# Designing a minibinder against a Levilinea saccharolytica peptidase S24/S26A/S26B/S26C domain-containing protein

Target sequence: MLKILKVSGFSLEPDFQDGDYVLIARWPGWGPRVGQVVALHQPAYGTLLKRVWSLDPAAGTVEVRGQHPHSVDSRTFGPVPIGSLMGRVIWKISKPAAHPPLKGKGKD

Starting binder: NEEEEDVAKGKQRDVHEEEPGPETQRLVLAFLRFLAFAKSGGSRKAIIRRARRLLRYVNRILDDGKGPSELLRRAAYNARAELRAILRRLLQ

A model of the two together, with the target as the first chain:
Amino acid sequence: MLKILKVSGFSLEPDFQDGDYVLIARWPGWGPRVGQVVALHQPAYGTLLKRVWSLDPAAGTVEVRGQHPHSVDSRTFGPVPIGSLMGRVIWKISKPAAHPPLKGKGKD
Amino acid sequence: NEEEEDVAKGKQRDVHEEEPGPETQRLVLAFLRFLAFAKSGGSRKAIIRRARRLLRYVNRILDDGKGPSELLRRAAYNARAELRAILRRLLQ
Repeated sequence: MLKILKVSGFSLEPDFQDGDYVLIARWPGWGPRVGQVVALHQPAYGTLLKRVWSLDPAAGTVEVRGQHPHSVDSRTFGPVPIGSLMGRVIWKISKPAAHPPLKGKGKD
Repeated sequence: NEEEEDVAKGKQRDVHEEEPGPETQRLVLAFLRFLAFAKSGGSRKAIIRRARRLLRYVNRILDDGKGPSELLRRAAYNARAELRAILRRLLQ
């Protein structure tokens, strides 16, 4: 499974910025690892993008955290089931540098 | 309390799904296949050859005046930057 998501907001700045796209992947037998960035569904907060902070294999859960001071993450809603994870980010499609005024459109 | 206000407004969505067109899907898959090849021990010469071929494809997308979608254009720009960085490192 591969999906493209568009980043909204500031939860994982500076690594992921508003307007970035991310490619997420999930496959049979995949499991999250500490340090990976994952997309997840959370019942109260919707579709989130967070970093895996810790794992509890016995409970089948993970703790996830953002990097912004105001990030709503497992420090607020607790650990999440591994089944709520949509997949991990395998590629970031960043916003390009500011459009050059004359090179990108007027010349070539 | 900011958390409660944000929940009430539904403002904690960090991402939303973007449906890629067929050309975006092809580029993404080609780029991922290249990265897997480069990671899994392709020879330096083979990696360079494949990177240059993929770079030509990416440049054709970006030079198309009919206009790739915003997502395709961004994917092509990002792939180009990464391919150029890989080539620079391998050709040192």

All structures and binding outcomes here were computed, not measured.

## The N-terminal helix and the loops around the binder's strand

The first step swapped V to L at binder position 7, a first-helix residue with no steady target contact. Predicted affinity came out about even with the parent, meaning the best design so far. Leucine found no partner either, and the swap was set aside.

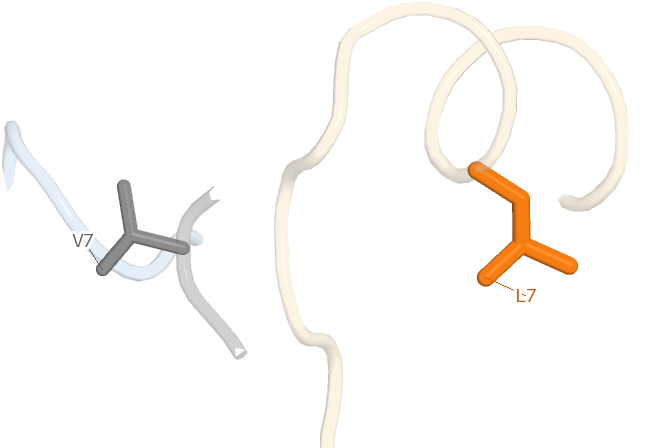
V to L at position 7, with no target residue near enough to draw; close-ups show old side chains gray, new ones orange and target residues blue. Dashes in these pictures mark polar contacts in a single prediction; the text goes by what most predictions agree on, which may be fewer bonds.

Next came E to H at position 2, where glutamate grazed target H70. This binder was expected to hold about as tightly as the parent, which stayed. Histidine made no lasting contact, so that light touch seemed dispensable.

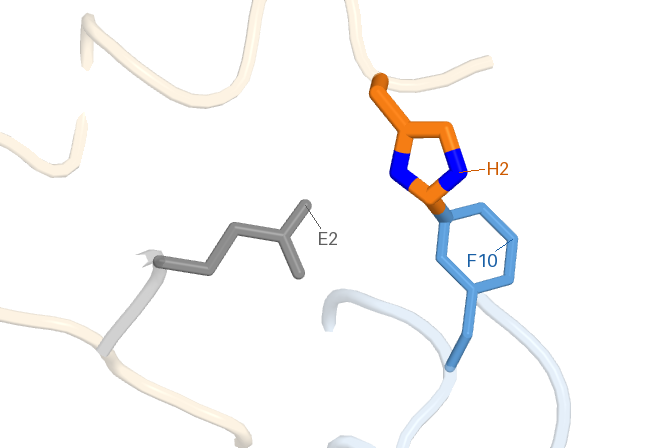
E to H at position 2, with target F10.

Step 3 paired E to F at position 2 with E to D at position 18. Binder E18 had packed on target I4 and Y21 and shared backbone hydrogen bonding with I4. The variant was a drop, with worse predicted binding. F2 had no steady partner. D18 kept the backbone link and hydrogen-bonded to Y21 but stopped packing on I4, a plausible cost of shortening, though neither swap was isolated.

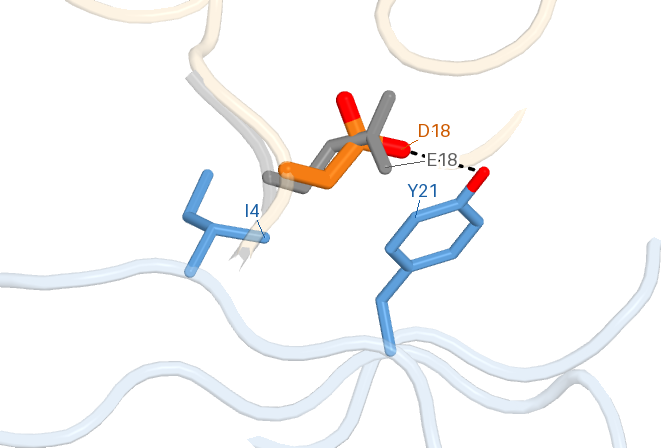
E to D at position 18, with target I4 and Y21.

Step 4 combined V to G at the contact-free position 7 with R to L at position 13, where arginine brushed target S8, Y45 and T47. Modelled binding was on par with the parent's, so neither swap stayed. G7 remained unengaged, and L13 packed on target V72 without evident benefit.

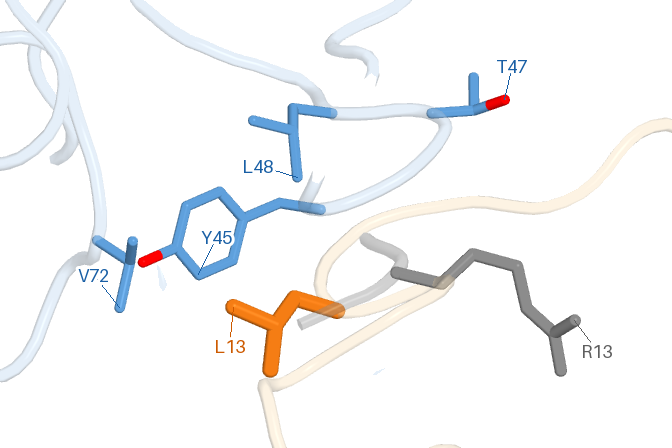
R to L at position 13, with target Y45, T47, L48 and V72.

## The helical face and the adjoining loops

Step 5 made Q to V at position 12, which had rested on target Y45 and V72, and F to M at position 31, which had leaned on target W91. Predicted affinity slipped, and both were discarded. V12 lost its contacts, while M31 still reached W91. Either the shorter loop residue or the missing aromatic ring could have been responsible.

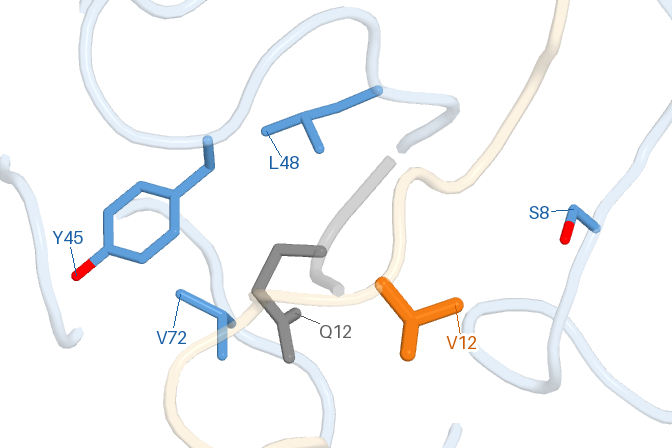
Q to V at position 12, with target S8, Y45, L48 and V72.

Step 6 was A to Y at position 75, in the fourth helix, where alanine lightly touched target W91 and I93. All told, the variant was predicted to bind far more weakly and was rejected. Tyrosine packed on target I4, W91 and I93, but binder E82 lost its hydrogen bond to W91. The ring was probably too bulky for this close approach.

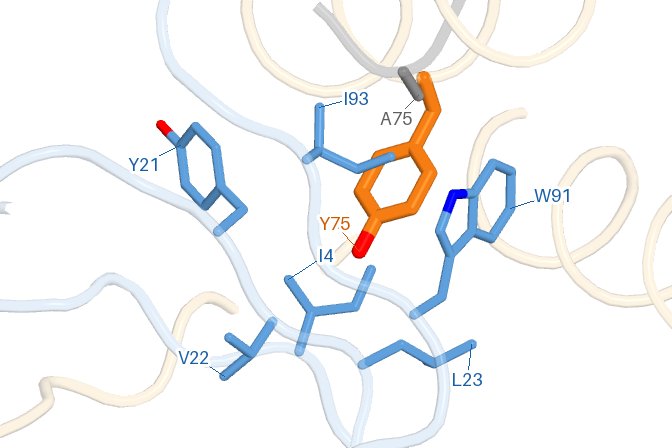
A to Y at position 75, with target I4, Y21, L23, W91 and I93.

Step 7 changed P to T at position 20, a loop residue lying against target I4. Computed affinity came out level, leaving the parent in place. Threonine covered I4 too, suggesting that proline's ring was not essential.

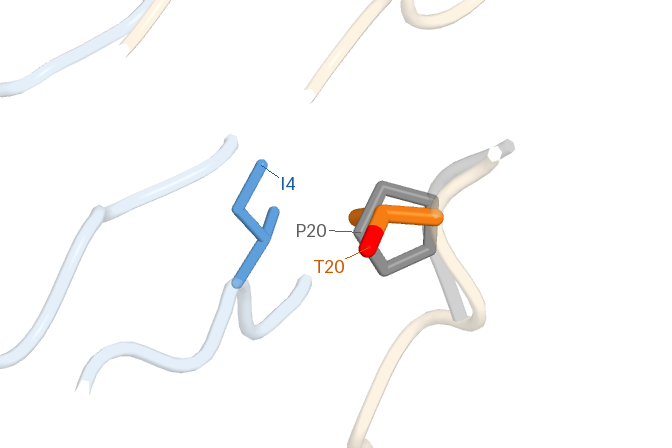
P to T at position 20, with target I4.

Step 8 joined L to I at position 32 with E to G at position 82. Leucine had packed on target L2, L23 and I90, and glutamate had hydrogen-bonded to W91. The binder was expected to hold about as tightly as before, and the parent stayed. I32 traded L2 for W91, G82 lost contact, and binder N78 settled against W91. The new packing may have offset the missing hydrogen bond.

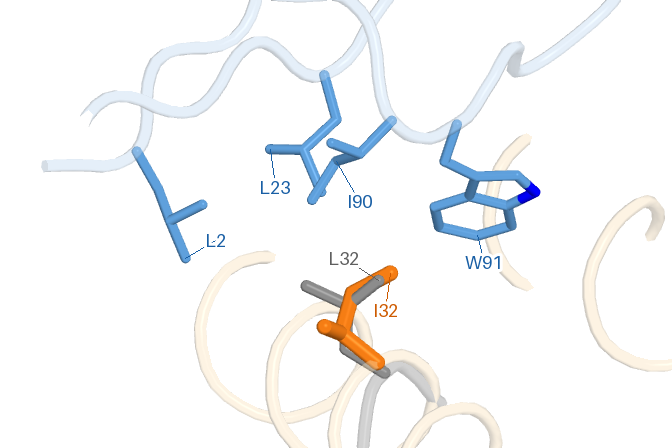
L to I at position 32, with target L2, L23, I90 and W91.

## The strand pairing and the patch around target Y21

Step 9 tried D to S at position 14 and H to K at position 16. Binder D14 had made a salt bridge with target K50, hydrogen-bonded to the backbones of S8, T47 and L49, and packed on L48 and L49. H16 had paired with the backbone of target K6. This was a drop, with far worse predicted binding. K16 kept its pairing, but S14 retained only the S8 link. The pose shifted, and binder V15 and E18 lost packing on target K6 and I4, respectively. Losing aspartate's network was the likelier cause, though unproven.

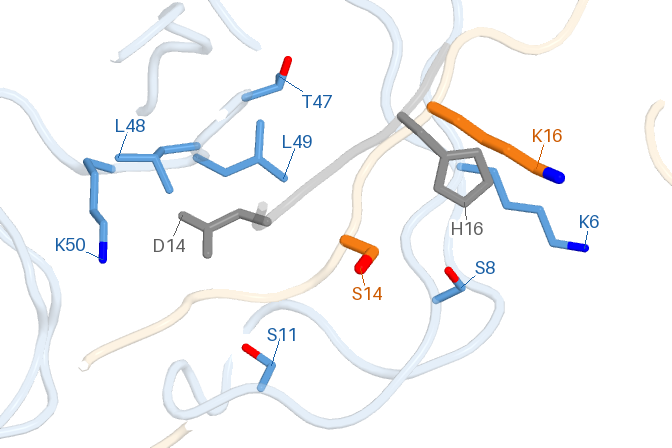
D to S at position 14 and H to K at position 16, with target K6, S8, T47, L49 and K50.

Step 10 made L to E at position 71 and R to L at position 74. Leucine had covered target I4 and Y21, while arginine lay on Y21 and K95 and hydrogen-bonded to the G19 backbone. Modelled binding was far weaker than the parent's, so both were dropped. E71 kept only Y21, and L74 touched K95 and P96. Binder E18 gained packing on target K6 but came off I4 entirely. A charge beside hydrophobic I4, less cover for Y21, or both may have loosened the strand pairing.

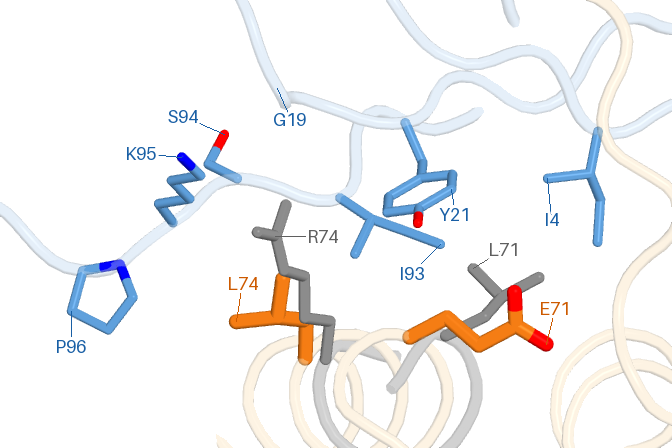
L to E at position 71 and R to L at position 74, with target I4, G19, Y21, K95 and P96.

Step 11 put D to Y at position 14, the partner of target K50, alongside F to Y at position 31, against target W91. Predicted affinity fell steeply, and the parent stood. Y31 still met W91. Y14 packed on target V7, T47, L48 and L49, but lost the salt bridge and the hydrogen bonds to S8 and L49. Together with step 9, this suggested that aspartate mattered, though it was never swapped alone.

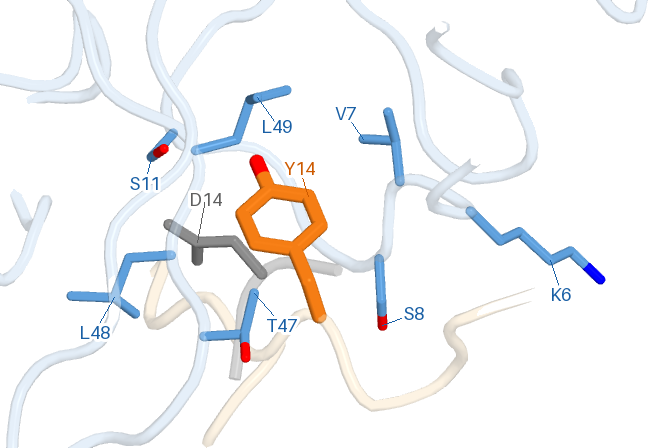
D to Y at position 14, with target V7, S8, T47, L48 and L49.

Step 12 combined H to R at position 16, backbone-paired with target K6, and E to V at position 18, which sat on target I4 and Y21. The variant was predicted to bind more strongly and became the parent. Both backbone links survived a shift in pose. R16 packed on K6 despite their like charges, and V18 on K6 and Y21. Binder E70 gained a hydrogen bond to target Y21, and binder R13 one to S8. Valine's preference for extended backbones may have helped, but the credit belonged to the pair.

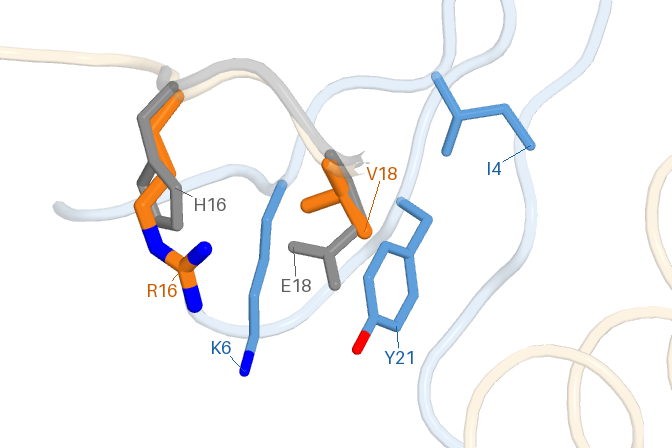
H to R at position 16 and E to V at position 18, with target I4, K6 and Y21.

## The binder's helices near the target's tail

Step 13 was Y to M at position 77, which had rested on target P100. Against the new parent, computed affinity came out even, and the swap was not kept. Methionine lay on target P96 instead, apparently an equivalent nonpolar contact.

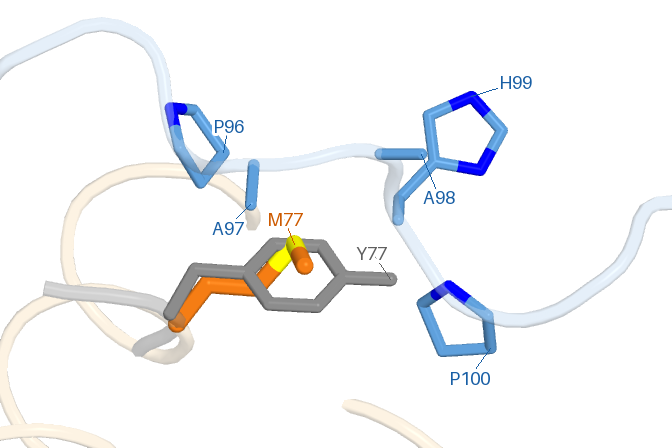
Y to M at position 77, with target P96 through P100.

Step 14 paired L to V at position 29 with R to E at position 73, which had just skimmed target L2 and L102, respectively. Binding was expected to stay about as tight, so the parent remained. Neither replacement held a contact, and both sites looked peripheral.

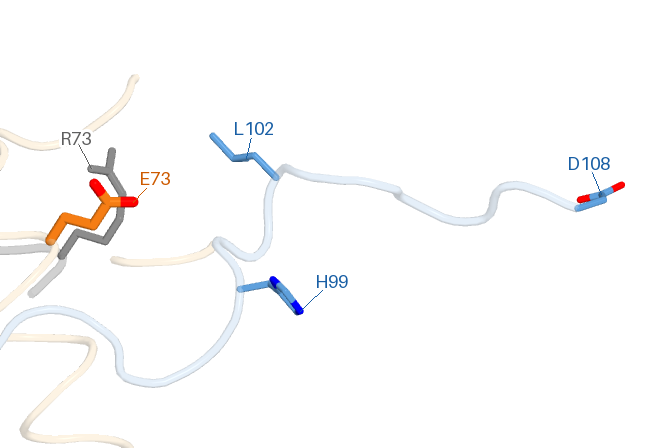
R to E at position 73, with target H99, L102 and D108.

Step 15 changed R to W at position 74, where arginine packed on target Y21, K95 and P96 and hydrogen-bonded to the G19 backbone. This was a keeper, with better predicted binding, and became the parent. Tryptophan gave up that hydrogen bond but spanned Y21, S94, K95 and P96. Binder E70 gained a salt bridge with target K6, while binder R13 lost its S8 bond. The broad ring probably suited this surface, and unlike leucine in step 10, it still reached Y21.

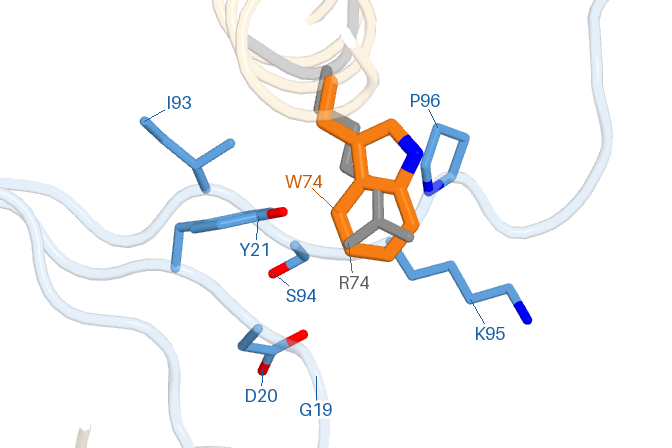
R to W at position 74, with target G19, Y21, S94, K95 and P96.

## The edges of the binding site

Step 16 tried R to S at position 13, still only glancing off target S8, Y45 and T47. Modelled binding matched the parent's, and serine was not adopted. S13 hydrogen-bonded to the backbones of target Y45 and T47, and binder V15 paired with T47. These bonds may simply have replaced bonds to water.

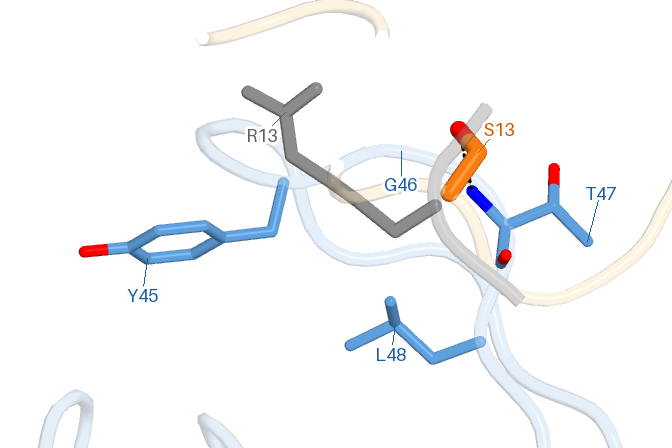
R to S at position 13, with target Y45 through L48.

Step 17 made V to Y at position 15, a strand residue nestled among target L5, K6, V7, T47 and L49. Predicted affinity was preserved, so valine stayed. Tyrosine packed on target L5, A39, T47, L48 and M86 and hydrogen-bonded to L40 and T47. Binder K11 gained contacts with target P43 through Y45, while binder E17 lost packing on K3. Gains and losses seemed to cancel.

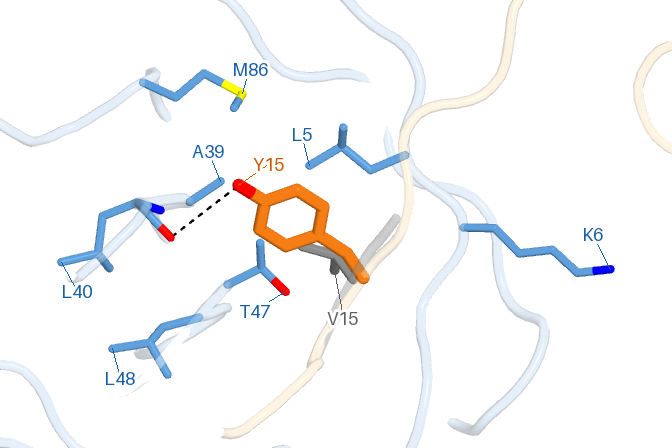
V to Y at position 15, with target L5, A39, L40, T47, L48 and M86.

Step 18 combined L to N at position 55, which had no steady contact, with Y to F at position 77, now on target P96. The variant was predicted to bind no differently and was set aside. N55 stayed off the interface and F77 kept P96, so the hydroxyl looked unnecessary.

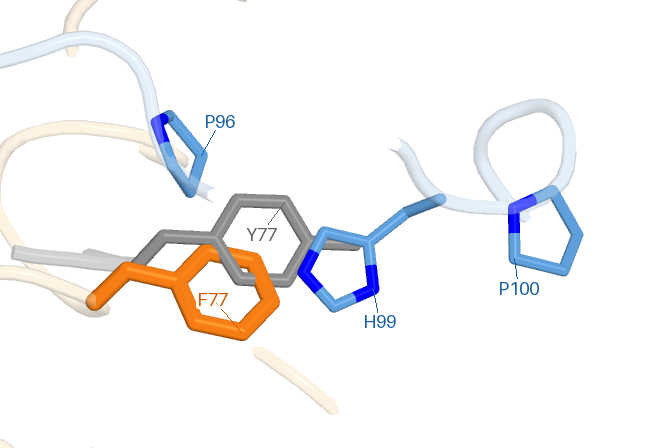
Y to F at position 77, with target P96, H99 and P100.

## What this target wants from a binder

The best design came from step 15 and carried H to R at position 16, E to V at position 18 and R to W at position 74. It was predicted to bind far better than the start, with a confidently modelled interface.

Final binder: NEEEEDVAKGKQRDVREVEPGPETQRLVLAFLRFLAFAKSGGSRKAIIRRARRLLRYVNRILDDGKGPSELLRWAAYNARAELRAILRRLLQ

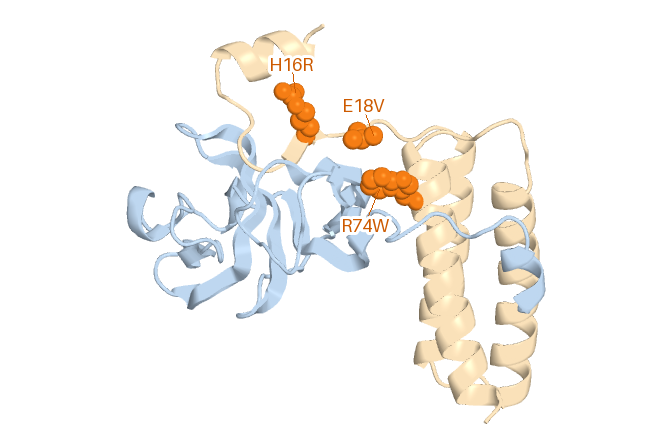
The final complex, with the target pale blue, the binder pale orange and the changed side chains as orange spheres.

The predictions favored backbone pairing from binder positions 14, 16 and 18 to target S8, K6 and I4. That stretch worked best with aspartate at 14 facing target K50, a hydrophobic residue at 15, and R16 together with V18. Binder E17 and E70 supplied salt bridges to target K3 and K6, though neither was varied.

On the helices, the predictions favored tryptophan at 74 across target Y21 and S94 through P96, leucine at 71 over I4, and a small residue at 75. Nonpolar binder residues 28, 31, 32 and 79 covered the patch around target L23 and W91, while positions 7, 13, 20 and 77 tolerated the swaps tried.

The clearest thing to avoid was bulk at 75. Replacing D14, charging position 71, or shortening Q12 or E18 to valine and aspartate, respectively, also accompanied weaker predicted binding, though always alongside another swap.